Mutating a minibinder against an archaeal YbaK domain protein

A methionine on a surface helix is the landmark of this site, a flexible, greasy side chain among mostly charged and polar neighbors. It belongs to a YbaK/aminoacyl-tRNA synthetase-associated domain-containing protein from a Candidatus Bathyarchaeota archaeon, and the binder is a helical miniprotein of 63 residues. Nothing here has been made or tested, so all structures and binding effects are computed.

Target sequence: MGWSEAWSPMPKNWIEHTKQLIERHGIDAQILEHKDWGKESQTVAKALGVPVANILKALLCFSDGEPLLAMILGDDRLELGKLEMLLHADVRLGRAKELKSLGFTVGGIPAIGSGLRTFVDTKVLQKEFVIGSAGSPYVGIRLKPSDLVKLNGAIVADLAK

Starting binder: KKTAFDAFQEIKEKYPEPGEENERKFRKEMTKFLKEQGVAEKEIPRIADFAVKQYKKWLKAKQ

Modelled complex:
């Protein structure tokens, strides 16, 4: 799956797309619904009754005009300089307007299936499970970090402060 | 394992003042680190150029 997969049209329903990927790849994952807006990791953690350290944040970034995702734990902060040194290029956070223009909802960047070049922080791999978005700020996906990396074709690197 | 970011953080502190000589010394040390990591020789100038750019940004931000 990852970067080398042919670019597909943006799905009209990210939640259904996420469910299809779970089924197609046979991964051990669970869809979780909650009523609280998932913009903040603490809010999602409270709503789902899990530690904030198990929440996965997906952050939209841009490098040389190209979008990419950086994924870190909910209680961590992204160190842009680490990503810049990995890429040998300037990196900035994406703005909400840019996120929306790519077909995402704020607080709802899907943990799998976006088709964007993806980087996952090394600490994410230390967890038994993480909970990211299923493409909606109200719907999460609980999955193993190994499946997260595999389905995104992600590069694992030290990204957090 | 020491990353390019780790090396950058360490080396920049050795040369905390602006100047052409310090920039050259910073570049030399970063180049040495990249060679030690097995980075292809043809890639090193571009990567070192970026590192020097980041070093100069860091110096400017200290003012």
């Amino acid at each position: 799956m990852g970067w080398s997969e042919a670019w597909s049209p943006m799905p009209k329903n990210w939640i259904e797309h996420t469910k299809q990927l779970i089924e197609r790849h046979g991964i051990d994952a669970q869809i979780l619904e909650h009523k609280d807006w998932g913009k903040e990791s603490q809010t999602v953690a409270k709503a789902l009754g899990v530690p904030v350290a198990n929440i996965l944040k997906a952050l939209l970034c841009f490098s040389d005009g190209e979008p990419l995702l950086a994924m870190i734990l909910g209680d961590d902060r992204l160190e842009l300089g680490k990503l810049e040194m990995l890429l040998h290029a300037d990196v900035r956070l994406g703005r909400a307007k840019e996120l929306k223009s790519l077909g995402f909802t704020v607080g709802g960047i899907p943990a799998i299936g976006s088709g964007l070049r993806t980087f996952v922080d090394t600490k994410v791999l230390q967890k038994e499970f993480v909970i990211g978005s299923a493409g909606s700020p109200y719907v999460g996906i609980r999955l193993k970090p190994s499946d997260l990396v595999k389905l995104n074709g992600a590069i694992v690197a030290d990204l957090a402060k | 394992k020491k990353t390019a970011f780790d090396a950058f953080q360490e080396i920049k502190e050795k040369y905390p003042e602006p100047g052409e000589e310090n920039e050259r010394k910073f570049r030399k040390e970063m180049t040495k680190f990249l060679k030690e990591q097995g980075v292809a020789e043809k890639e090193i100038p571009r990567i070192a150029d970026f590192a020097v750019k980041q070093y100069k940004k860091w110096l400017k931000a200290k003012q």

The methionine is the target's M85, which shares its helix with G81, K82 and E84, while E79, H88, A89 and D90 lie in the flanking loops. From the binder's first helix, F5 lies against E79, G81, K82 and M85, and F8 also touches M85. From its third helix, I47 meets H88, F50 spreads across E84, M85, H88, A89 and D90, and Q54 hydrogen bonds to E84 while touching M85. The binder's K53 and K57 both form salt bridges with the target's D90. Each mutant is built on and compared with the template, meaning the best design so far.

The predicted affinity conferred by F to M at position 5 trails that of the template by a wide margin. The original ring rests on the target's E79, G81, K82 and M85, whereas the mutant has no reliable placement on the target. Glycine has no side chain, so G81 leaves room for a flat ring to approach the helix backbone. Methionine is hydrophobic too, but probably too narrow and flexible to cover that patch.

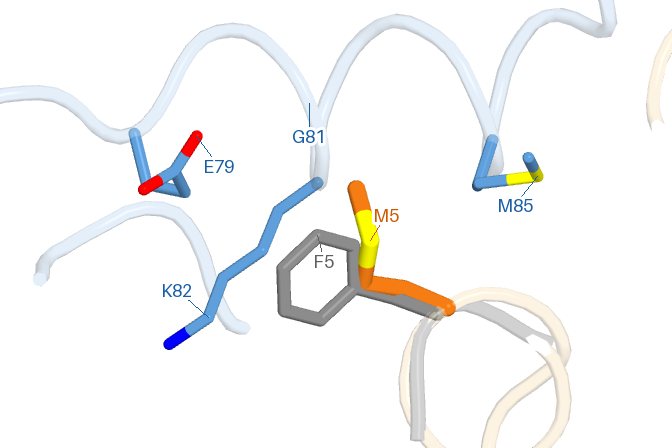
F to M at position 5, laid onto the template's pose near target E79, G81, K82 and M85, with the old side chain gray, the new one orange and the target's residues blue. These views use one predicted model apiece and draw its polar contacts as dashes; only those that persist from model to model count as bonds in the text.

The mutant with F to R at position 50 should bind far less tightly than the template. Phenylalanine here reaches from the target's E84 and M85 over to the H88 to D90 loop, and with arginine no convincing complex emerges. A positive charge might look attractive near E84 and D90, but it apparently cannot make up for the lost nonpolar packing.

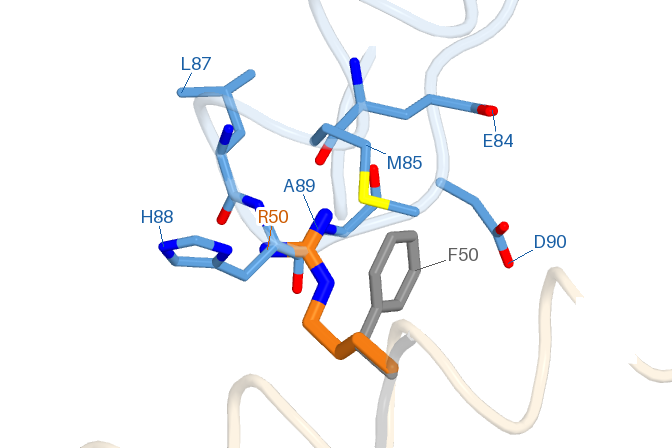
F to R at position 50, laid onto the template's pose near target E84, M85, H88, A89 and D90.

Changing K to E at position 53 leaves a much weaker predicted binder. The lysine pairs with the target's D90, and without it the binding mode becomes uncertain. The likely cause is that an attraction turns into a repulsion between two carboxylates, which the binder's remaining K57 does not offset.

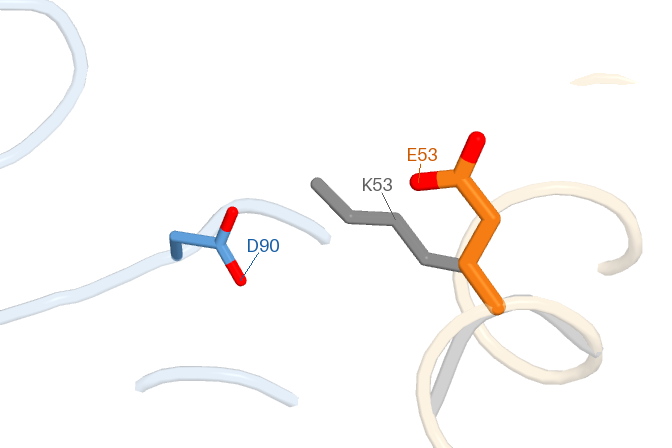
K to E at position 53, laid onto the template's pose near target D90.

Computed affinity after Q to I at position 54 is sharply reduced. Glutamine hydrogen bonds to the target's E84 and leans on M85, but the isoleucine mutant finds no dependable pose. Isoleucine could in principle suit a methionine neighbor, yet it has no side-chain donor for E84, and that loss plausibly matters more.

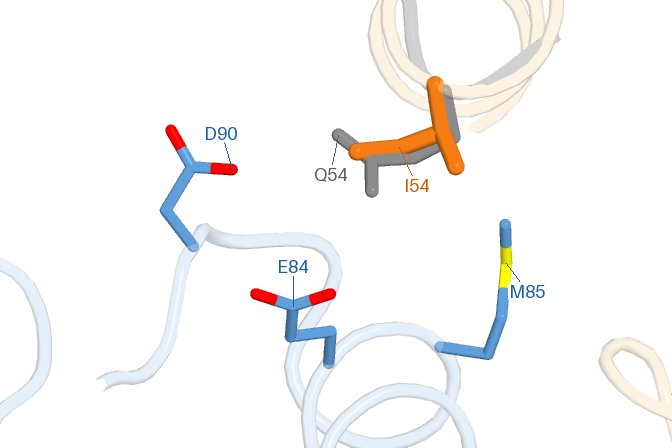
Q to I at position 54, laid onto the template's pose near target E84, M85 and D90.

The modelled effect of F to K at position 5 on binding is strongly negative. The ring's contacts with the target's E79, G81, K82 and M85 give way to an unresolved interface. Lysine could pair with E79, but it also brings a like charge toward K82, and its thin chain is presumably a poor substitute for an aromatic face.

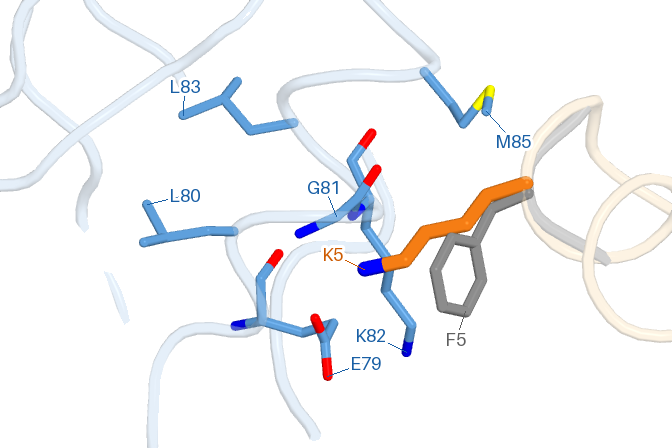
K in place of F at position 5, laid onto the template's pose near target E79, G81, K82 and M85.

With A to L at position 51 installed, the binder is expected to prove inferior. This alanine in the third helix only grazes the target's M85, and leucine, far from building on that contact, leaves the docking in doubt. There may be too little room for it right beside the binder's F50.

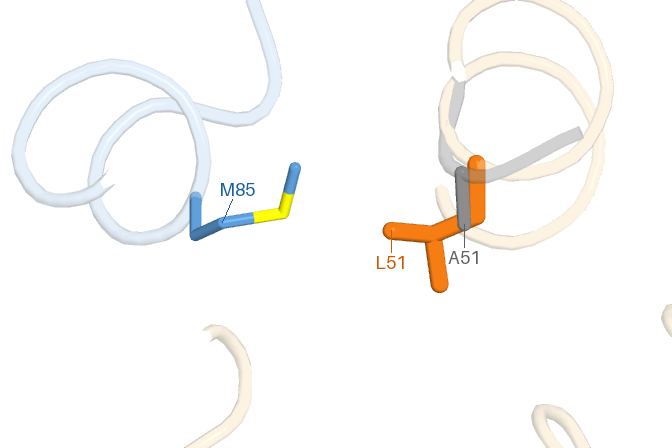
A to L at position 51, with target M85.

The affinity predicted for F to T at position 50 falls far short of the template's. The broad contact across the target's E84, M85 and adjoining loop is replaced by no trustworthy pose at all. Threonine is probably too short to span that surface, and its branching next to the backbone also makes it a mediocre helix residue.

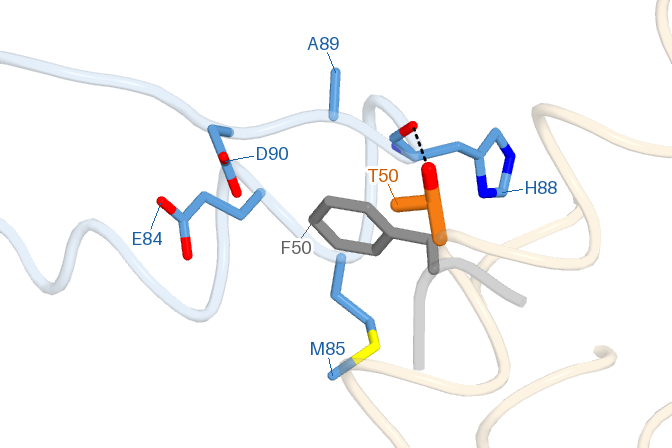
T in place of F at position 50, with target E84, M85, H88, A89 and D90.

The mutant carrying F to H at position 50 should hold the target much more weakly than the template does. Histidine keeps a flat ring where phenylalanine meets the target's M85, H88 and A89, yet the complex is again poorly defined. Together with arginine and threonine, this suggests that the spot needs both size and hydrophobicity, and a smaller, polar ring falls short.

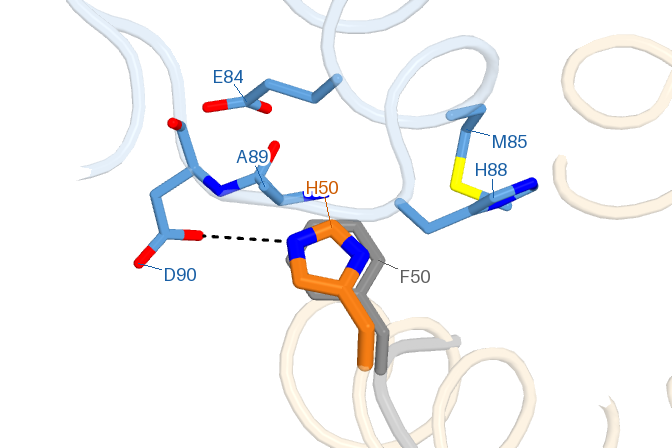
F to H at position 50, with target E84, M85, H88, A89 and D90.

Going from F to L at position 5 gives a weaker predicted binder, though the drop is less severe than with methionine or lysine. Once more there is no firm placement against the target's E79, G81, K82 and M85. Leucine's compact hydrophobic bulk may replace part of what the ring does, but it cannot lie flat in the same way.

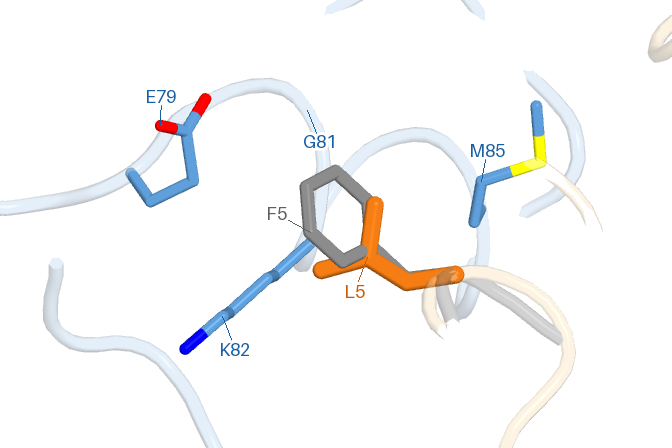
F to L at position 5, laid onto the template's pose near target E79, G81, K82 and M85.

Predicted affinity after A to N at position 4 is greatly improved. Alanine in this first-helix position just brushes the target's M85, while asparagine hydrogen bonds to that residue's backbone. M85 sits toward the end of its helix, where backbone carbonyls often lack partners, so a short amide may be well placed to satisfy one. This mutant becomes the template, and N4 is carried forward.

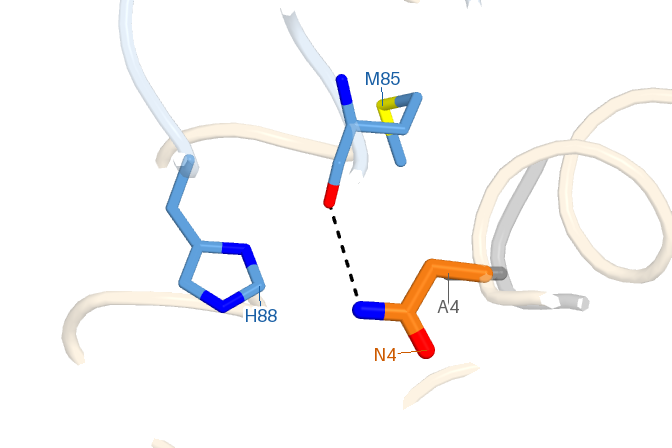
A to N at position 4, with target M85 and H88.

The computed effect of M to K at position 30 is a large loss of binding. This methionine in the binder's second helix has no lasting contact with the target, so the contacts do not explain why the mutant lacks a credible pose. One possibility is that it helps pack the binder's own core, where a charge would disturb the helices that do the binding.

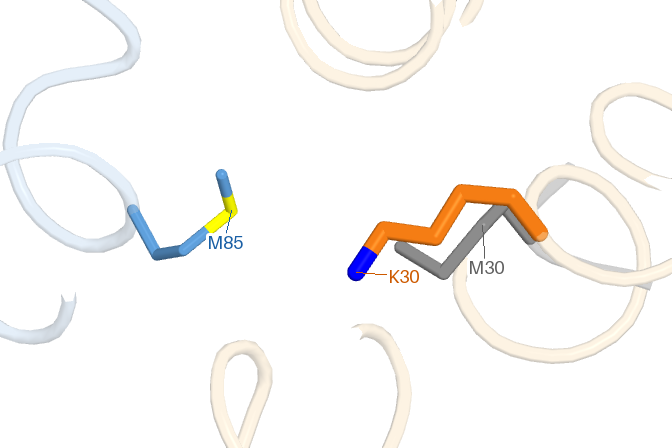
M to K at position 30, with target M85.

With F to Y at position 5 in place, the binder is predicted to be superior to the template. Tyrosine rests on the same target residues as phenylalanine, namely E79, G81, K82 and M85. It keeps the aromatic face, and its hydroxyl may suit the charged edge of the patch, although no new hydrogen bond appears to account for the gain. The template now carries both N4 and Y5.

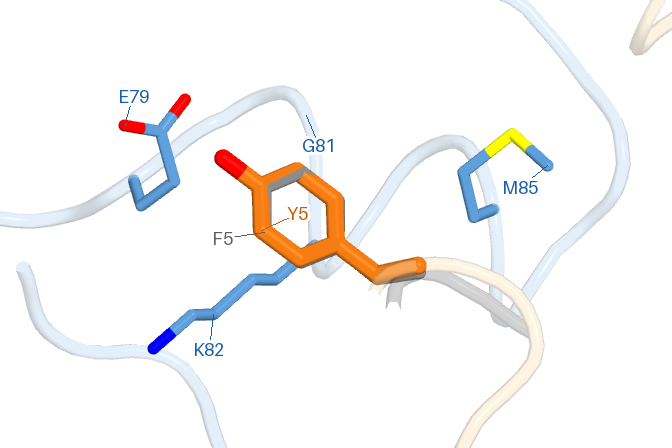
F to Y at position 5, with target E79, G81, K82 and M85.

The expected affinity with E to D at position 29 roughly equals that of the template. Neither residue keeps up any contact with the target from this second-helix position. Shortening the side chain while keeping its charge seems to matter little here, and the template retains E29.

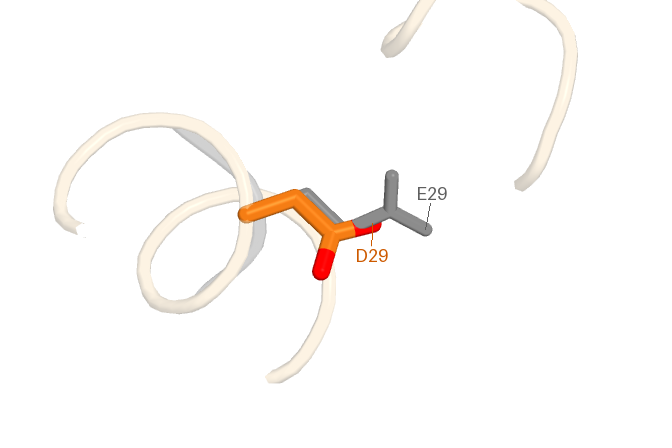
E to D at position 29, with no target residue close enough to be drawn.

The mutant with F to G at position 50 should bind far more loosely than the template. It removes the whole side chain that covers the target's E84, M85, H88, A89 and D90, and no well-defined complex remains. Glycine probably leaves a hole in the interface and may loosen the third helix as well.

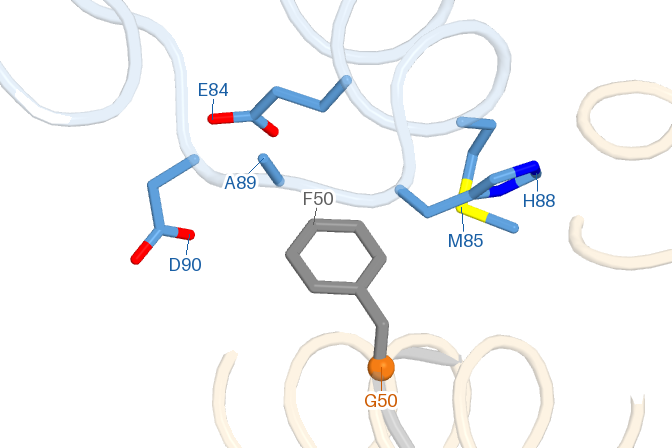
G in place of F at position 50, with target E84, M85, H88, A89 and D90.

Swapping Q to Y at position 54 makes for a much poorer predicted binder. In the current template glutamine hydrogen bonds to the target's E84, while the tyrosine mutant cannot be placed with confidence. Tyrosine does have a donor, but at the tip of a long, rigid ring. Taken with isoleucine, this suggests that E84 needs a donor with the right reach on a slim side chain.

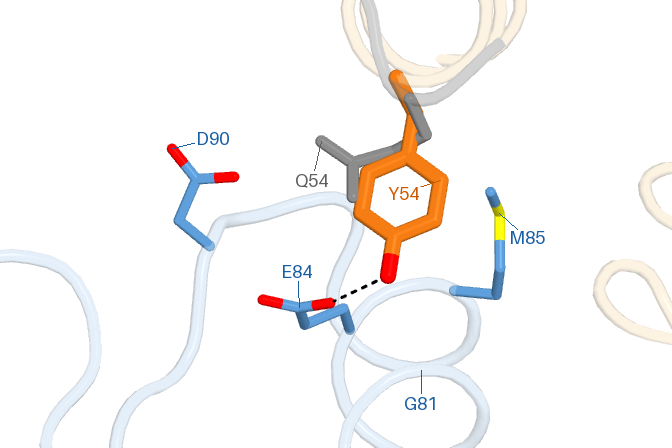
Q to Y at position 54, with target G81, E84, M85 and D90.

Modelled affinity after Y to N at position 5 is heavily reduced. The tyrosine's packing on the target's E79, G81, K82 and M85 is lost, and no clear pose takes its place. Asparagine is polar but small and has no ring, which supports the idea that tyrosine's hydroxyl is useful only as an addition to aromatic packing.

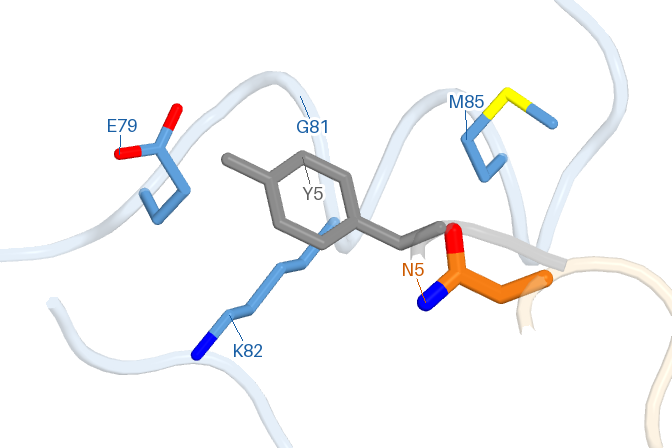
Y to N at position 5, with target E79, G81, K82 and M85.

The predicted effect of A to G at position 51 on binding is negative. Glycine skims the target's M85 much as alanine does, so the contacts offer little explanation. Since leucine also loses ground here, alanine may be the useful compromise, small enough to fit and better than glycine at holding a helix together.

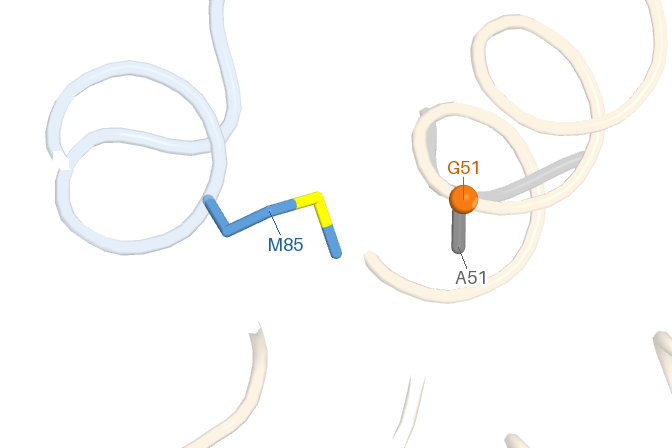
A to G at position 51, with target M85.

The best design overall combines A to N at position 4 with F to Y at position 5. It is predicted to bind far better than the starting design, with a confidently modelled interface. In this final model the binder's N4 packs against the target's M85, so the backbone hydrogen bond seen earlier should be held loosely as an explanation. K53 still pairs with the target's D90, but the K57 salt bridge no longer shows up.

Final binder: KKTNYDAFQEIKEKYPEPGEENERKFRKEMTKFLKEQGVAEKEIPRIADFAVKQYKKWLKAKQ

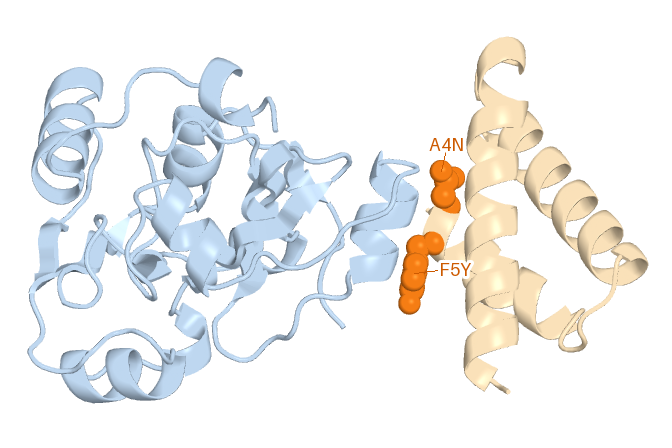
The whole final complex, with the target pale blue, the binder pale orange and the side chains that differ from the start as orange spheres.

For this target, the predictions favor a binder that surrounds M85 with aromatic rings and adds a few well-placed polar contacts. Binder position 5 wants a ring over the target's E79, G81, K82 and M85, with tyrosine ahead of phenylalanine, and position 50 wants phenylalanine across E84, M85 and the H88 to D90 loop. The polar preferences are asparagine at 4 beside M85, glutamine at 54 for E84 and a positive charge at 53 for D90. The binder's F8 on M85 and I47 on H88 complete the interface, though neither is varied here.

The predictions argue against nonaromatic residues at binder position 5, small or polar replacements at 50, an acid facing the target's D90, and branched or bulky substitutes for the glutamine at 54. They also favor keeping alanine at 51 over a larger or smaller residue, and methionine at 30 over lysine, even though that position makes no steady contact with the target.